# Mutational analysis of a minibinder against an actinomycete NTF2-family protein

The starting design was an 87-residue helical minibinder, modelled with its first helix lying across a nuclear transport factor 2 (NTF2) family protein from Actinomycetes.

Target sequence: MYVTDDHALAAGSGAAVVAELRDRVEIVDALHRFALGQDLKDRALFASAFTADAELDFRPAAAKWGARPPLMAGRDTIVTTILGLFTGRVDTTHQVTNTRVAVEDDTARLTALVEAQHLLTADREVFALLKNPYDVDLVRDGGRWLIHRMRIDNTWFTGDPSAIFTA

Starting design: GDDDDDKELRRREKKATRDYAKPLYESKLEQAEDKREEDKKKGKKDADDDYKRRVKKAEKQYKQALDFVKNNDDQPPALGLFFLLQP

Folding the sequences together gives this model.
């Protein structure tokens, strides 16, 4: 699902507009840290995107190739599971595009289109290229925007996700 | 110190692996059974053999996760914890 609101910045003082723009930049940055943390295999950067109790639901995407992974509940589970799968084994790149943001007080919703290539490090002919809509709920916590819930769907893929995401 | 931080990280990794490995294994068993029933409806003669193979693979991957949790391995298991079923 996408944020499809007819977007305009709220009318108001210059300070209010600047605060809204800062929020929107910081919200998108949380998703960038999610993406870049995986690509660099940087645990601290990847974990920095999430609240401690964050949830990641990959089930909509995984259903496209017949898999039903459980919901990943908790930042430690998300980070350990994903980096455990990829570190030393799978090279990834994530491109985050078409971001749309809706902010309400200390909560926000971000949708994006993310294209992620996954190549087996030992054999680059084995790959999974995914075009995934992301639907992200964020909260403001300690002056930062953090991912609280993330749902990843898939519009199309090429390659072999089963070979990349299973042993 | 740095050693204490490394030990705490490993403890969190083991807990996270323990928390996710069993639900993942159970999901793989469910998917294997569902796939067997689908294959039988389509008349595939090797449905039961494929089922046994998928279950054995799921058991092996679950054991790998448990070995990581019980031992002082330097790295979490890299394989099989995210997806186990193939079409």
């Amino acid at each position: 699902m996408y944020v499809t609101d007819d977007h305009a910045l709220a009318a108001g003082s210059g300070a209010a507009v600047v605060a809204e723009l800062r929020d929107r930049v910081e919200i998108v940055d949380a998703l960038h840290r999610f993406a870049l943390g995986q690509d660099l295999k940087d645990r601290a950067l990847f974990a920095s995107a999430f609240t401690a109790d964050a949830e990641l639901d990959f089930r909509p995407a995984a259903a496209k190739w017949g898999a039903r992974p459980p919901l990943m509940a908790g930042r430690d589970t998300i980070v350990t599971t994903i980096l455990g799968l990829f570190t030393g084994r799978v090279d990834t790149t994530h491109q985050v595009t078409n971001t749309r943001v809706a902010v309400e007080d200390d909560t926000a919703r971000l949708t994006a289109l993310v294209e992620a290539q996954h190549l087996l490090t030992a054999d680059r002919e084995v790959f999974a290229l995914l075009k995934n809509p992301y639907d992200v709920d964020l909260v403001r916590d300690g002056g930062r925007w953090l991912i609280h819930r993330m749902r990843i769907d898939n519009t199309w893929f090429t390659g072999d996700p089963s070979a990349i995401f299973t042993a | 110190g740095d050693d204490d931080d490394d030990k705490e990280l490993r403890r969190r990794e083991k807990k996270a692996t323990r928390d996710y490995a069993k639900p993942l294994y159970e999901s793989k068993l469910e998917q294997a059974e569902d796939k067997r029933e689908e294959d039988k409806k389509k008349g595939k003669k090797d449905a039961d053999d494929d089922y046994k193979r998928r279950v054995k693979k799921a058991e092996k991957q679950y054991k790998q996760a448990l070995d990581f949790v019980k031992n002082n391995d330097d790295q979490p298991p890299a394989l099989g914890l995210f997806f186990l079923l193939q079409p």

All structures and effects on binding described here were computed, and none was measured.

Early in helix 1, binder Arg12 and Glu13 formed salt bridges with target Asp76 and Arg43, respectively, and binder Ala16 sat against target Asp76 and Thr80. Binder Tyr20 lay among target Pro70, Met72, Thr77 and Thr81 and hydrogen-bonded to the Pro70 backbone. Binder Pro23 and Leu24 also met this loop proline, while binder Ser27, Gln31 and Asp34 engaged target Arg68. From helix 3, binder Phe82 reached target Phe165.

## 1. D49E and K57N

D49E with K57N probably left the binder holding the target more tightly, according to the prediction. In binder helix 2, neither aspartate nor glutamate at position 49 made a lasting target contact, and Asn57 lost the marginal contact of Lys57 with target Thr166 and Ala167. These contacts did not explain the gain. Both mutations entered the parent sequence, the best design so far.

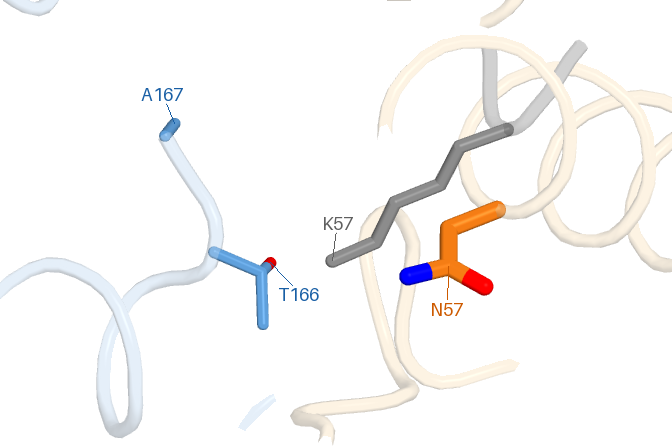
K57N near target Thr166 and Ala167, with the old side chain gray, the new one orange and target residues blue. Here and below, any dashes link polar atoms that lie close in one sampled model; some don't hold up in repeat predictions, and the text doesn't count them.

## 2. E30D

In this model, E30D appeared to leave the binder no better or worse at binding. Binder Glu30 only grazed target Arg68, as did the shorter Asp30, suggesting that the reach of this peripheral acid mattered little. The parent sequence was kept.

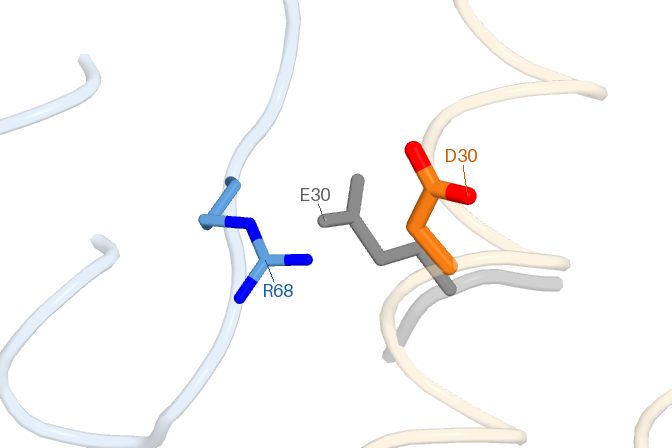
E30D beside target Arg68.

## 3. A16R and F83L

The predicted effect of A16R with F83L was much weaker binding. Binder Ala16 had rested against target Asp76 and Thr80, whereas binder Phe83 had no persistent contact. The variant could not be placed reliably and was discarded. Arginine may have been too bulky so near the target helix, despite the adjacent acid, but its effect was not isolated.

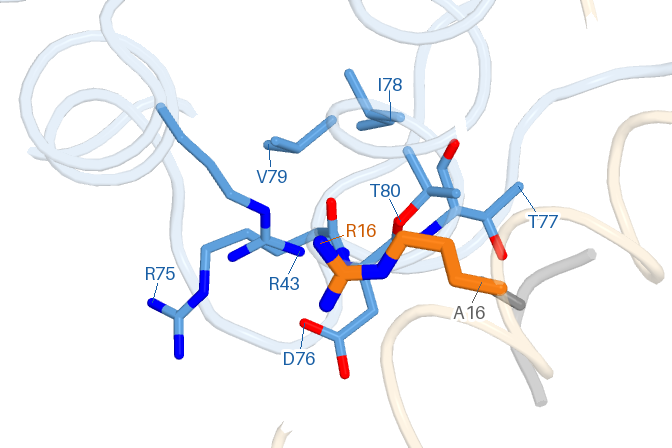
A16R superimposed on the parent pose, near target Asp76, Thr77 and Thr80.

## 4. P23L

P23L pushed predicted binding upward. Binder Leu23 retained the contact with target Pro70, but the pose shifted. Binder Ala78 gained target Thr80 and Gly84, binder Phe82 gained target Arg89, and binder Gln31 lost target Ala67. Replacing proline restores a backbone hydrogen-bond donor, which may have regularized helix 1 and helped bring helix 3 onto the target. P23L was carried forward.

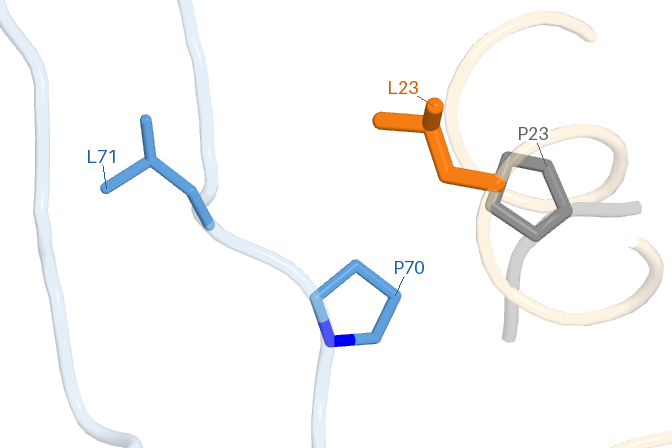
P23L beside target Pro70 and Leu71.

## 5. R12Y

With R12Y included, the binder was expected to fall far short of the parent sequence. Binder Arg12 had formed a salt bridge with target Asp76, and the tyrosine variant had no dependable binding pose. That charge pair apparently outweighed any repulsion from nearby target Arg43. Arginine was retained.

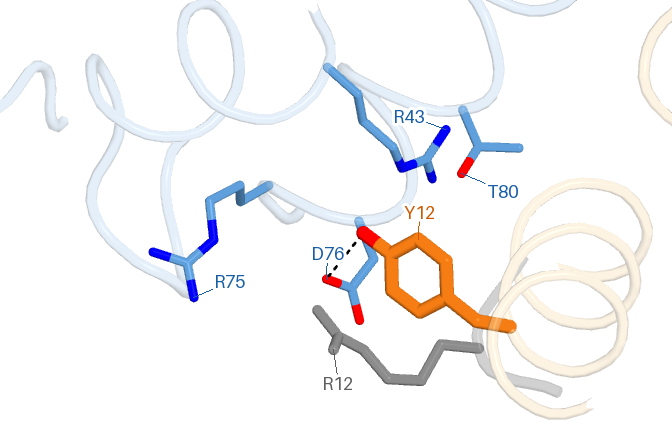
R12Y near target Arg43, Arg75, Asp76 and Thr80.

## 6. E13W and L24I

For the E13W and L24I variant, the modelled interface bound far worse. Binder Glu13 had paired with target Arg43 and leaned on target Thr80, while binder Leu24 had met target Pro70. No convincing pose emerged, and the variant was dropped. Exchanging the acid for a bulky indole was a plausible cause, although β-branched isoleucine could also have strained the helix.

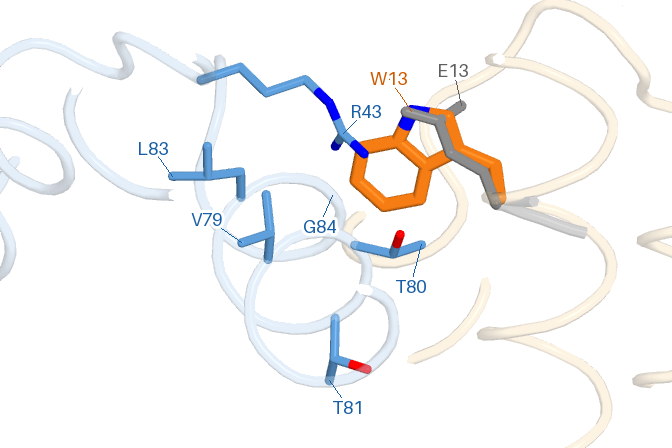
E13W superimposed on the parent pose, near target Arg43, Thr80 and Leu83.

## 7. L24M

L24M probably left the binder holding the target about as tightly in the model. Binder Met24 lay against target Pro70 as leucine had, and binder Glu13 added packing against target Arg43. Position 24 thus seemed to tolerate another flexible nonpolar side chain. The parent sequence was unchanged.

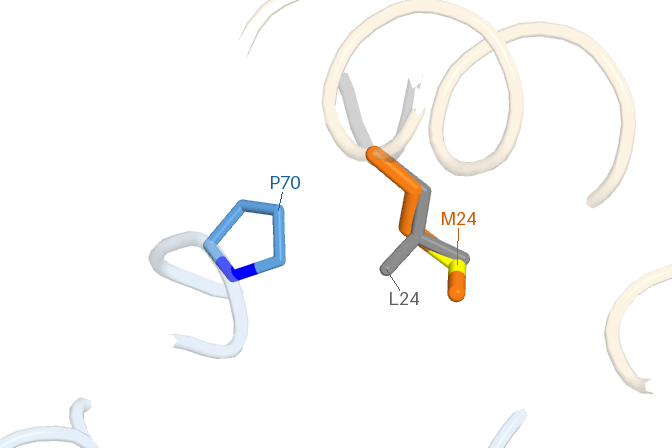
L24M beside target Pro70.

## 8. E13D and Q31F

In this model, E13D with Q31F appeared to make the binder worse at binding. Binder Asp13 preserved the salt bridge to target Arg43 and added a hydrogen bond to target Thr80, but binder Phe31 lost the glutamine's contact with target Arg68. That loss may have been responsible, though a cost from the shorter acid could not be excluded. Neither mutation was kept.

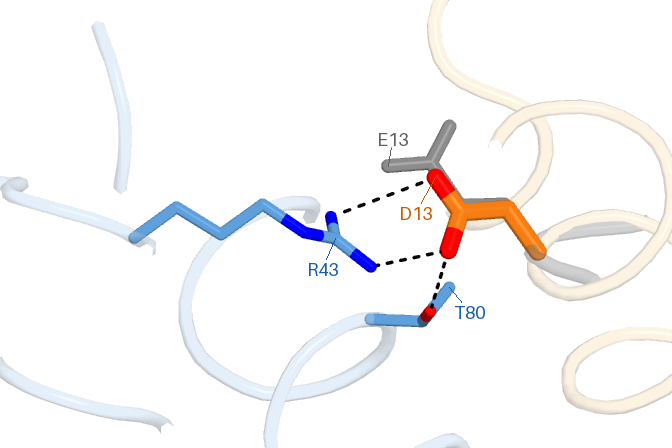
E13D beside target Arg43 and Thr80.

## 9. E13H and A16Y

The expected effect of E13H with A16Y was far weaker binding. Binder Glu13 had paired with target Arg43, and binder Ala16 had adjoined target Asp76 and Thr77. The variant's placement was uncertain, and it was set aside. As in variants 3 and 6, crowding at position 16 or lost charge at position 13 offered possible explanations.

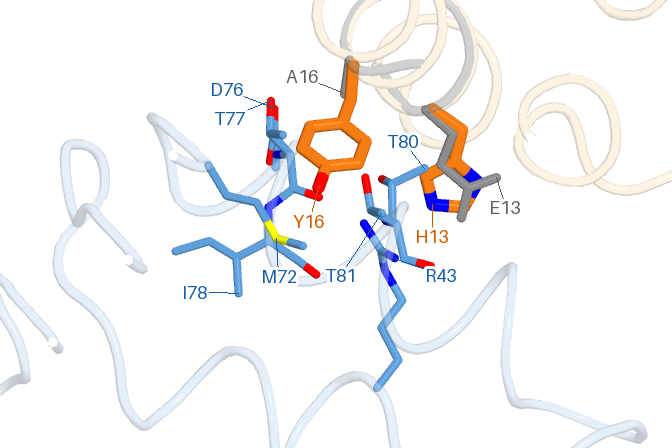
E13H and A16Y superimposed on the parent pose, near target Arg43, Asp76, Thr77 and Thr80.

## 10. Y20M and Q31E

Together, Y20M and Q31E pushed computed binding downward. Binder Met20 kept the tyrosine's packing partners but lacked its hydrogen bond to the target Pro70 backbone, while binder Glu31 still met target Arg68. Packing also changed around binder Arg12 and Ala16. The missing hydroxyl was a reasonable, though unproven, explanation. The parent sequence stood.

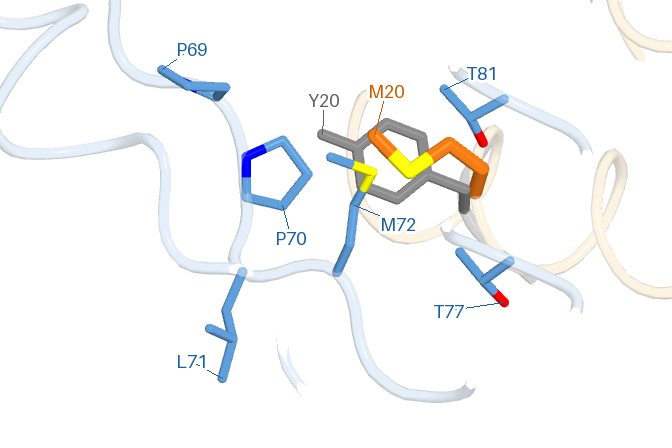
Y20M among target Pro70, Met72, Thr77 and Thr81.

## 11. A78M

With A78M present, the binder was predicted to underperform the parent sequence by a wide margin. Like alanine, binder Met78 contacted target Thr80, Gly84 and Leu85. Some packing was gained elsewhere, but binder Tyr20 lost its hydrogen bond to target Pro70. The longer side chain may have wedged the binder out of position. Alanine was retained.

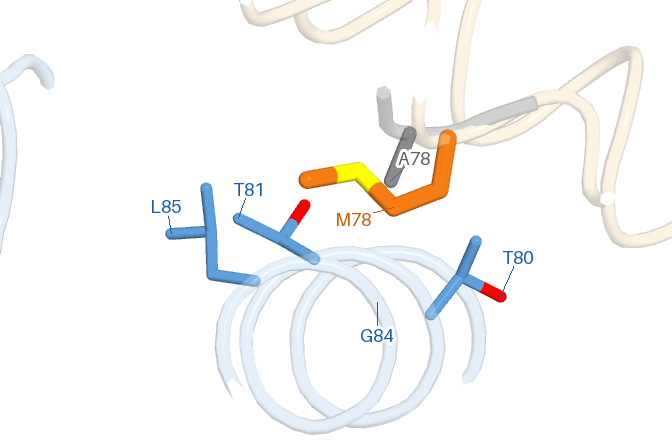
A78M against target Thr80, Thr81, Gly84 and Leu85.

## 12. E13Q and A78D

For the E13Q and A78D variant, predicted binding was much poorer. Binder Gln13 touched target Arg43 without the former salt bridge and no longer packed against target Thr80. Binder Asp78 merely brushed target Thr80, Leu83 and Gly84, where alanine had fitted closely. Either neutralizing the acid or placing a charge against an uncharged patch could have been costly, and neither mutation was adopted.

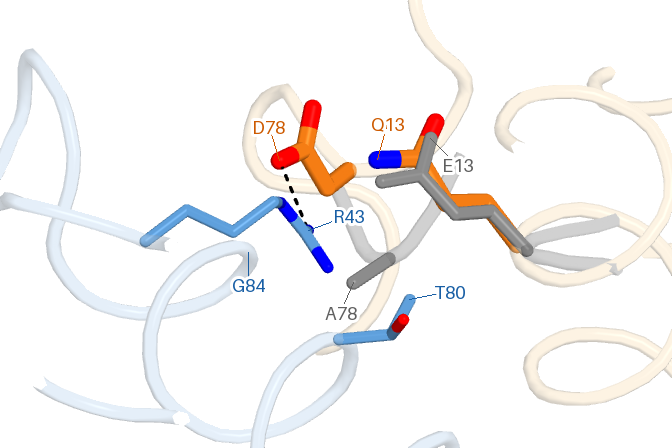
A78D and E13Q near target Arg43, Thr80 and Gly84, with the parent binder superimposed on the new pose.

## 13. F82L and Q86K

F82L with Q86K probably tightened binding, as modelled. Binder Leu82 kept the phenylalanine's contacts with target Leu85 and Arg89 and added target Ala167. Binder position 86 stayed marginal, skimming target Thr166 instead of Ala167. Elsewhere, binder Ala16 gained packing with target Thr80, and binder Arg12 lost packing with target Asp76. Leucine may have fitted better beside the target's C-terminus, although lysine could also have contributed. Both joined the parent sequence.

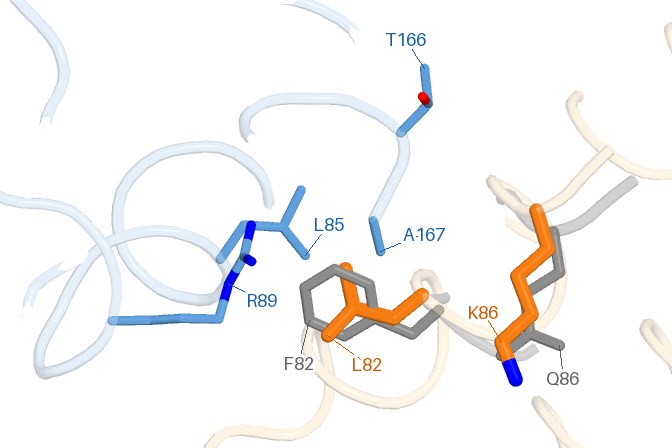
F82L and Q86K near target Leu85, Arg89, Thr166 and Ala167.

## 14. R12Y and A16N

In this model, R12Y with A16N appeared to leave a poorer binder. Binder Tyr12 replaced the salt bridge to target Asp76 with a hydrogen bond and packing. Binder Asn16 kept alanine's contacts and hydrogen-bonded to target Thr77. Unlike in variant 5, a pose was obtained, but neutral hydrogen bonds seemingly did not compensate for the charge pair. The variant was not kept.

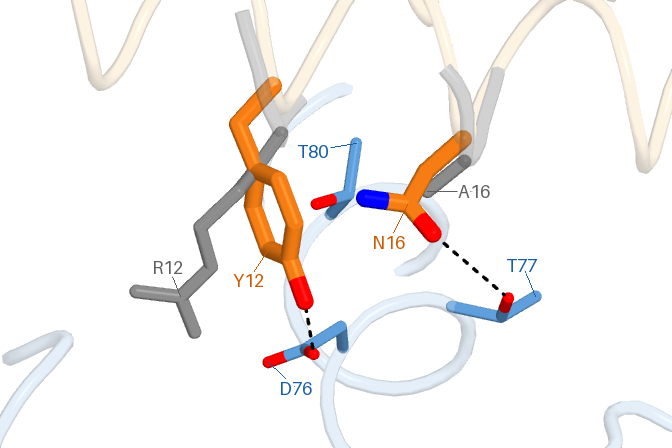
A16N and R12Y beside target Asp76, Thr77 and Thr80.

## 15. Y20H and L24F

The computed effect of Y20H with L24F was weaker binding. Binder His20 lost the hydrogen bond to target Pro70 and the contact with target Thr81, while binder Phe24 reached target Pro69 as well as Pro70. Histidine was perhaps too short to span the site as tyrosine had. The parent sequence was retained.

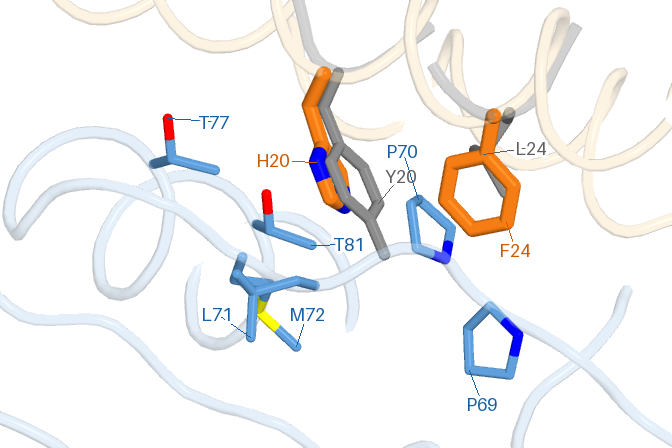
Y20H and L24F near target Pro69, Pro70, Met72, Thr77 and Thr81.

## Final design and target preferences

The best design was variant 13, carrying P23L, D49E, K57N, F82L and Q86K. It was predicted to bind far better than the starting design, with a confidently modelled interface.

Final sequence: GDDDDDKELRRREKKATRDYAKLLYESKLEQAEDKREEDKKKGKKDADEDYKRRVKNAEKQYKQALDFVKNNDDQPPALGLLFLLKP

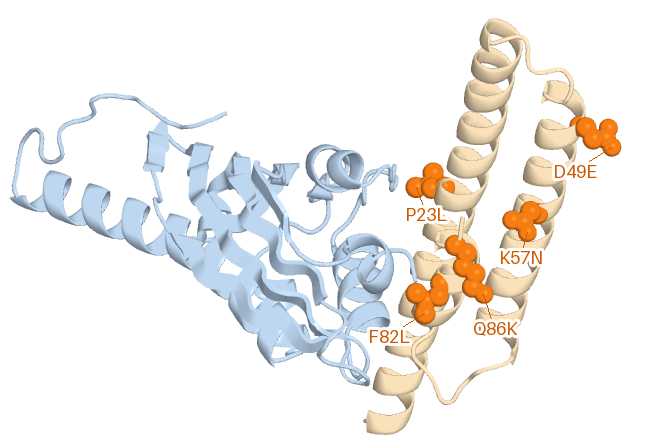
The final complex, with the target pale blue, the binder pale orange and side chains that differ from the start as orange spheres.

The predictions favored a first helix with complementary charges flanking a largely nonpolar center. Binder Arg12 paired with target Asp76, and binder Asp34 with target Arg68, supported by polar binder Ser27 and Gln31. Glutamate appeared preferable at binder position 13, although it was never mutated alone and its salt bridge to target Arg43 was absent from the final model. Around target Pro70, the favored binder residues were Tyr20, offering both a ring and a hydroxyl, leucine rather than proline at 23, and leucine or methionine at 24.

Against the target helix bearing Thr80 and Gly84, the predictions favored small side chains, with alanine at binder positions 16 and 78. Binder Leu82, introduced together with Lys86, extended the packing toward the target's C-terminus. They disfavored variants that put bulk or charge at positions 16 or 78, removed the charge at 12 or 13, or gave up the hydrogen bond from binder Tyr20 to the target backbone.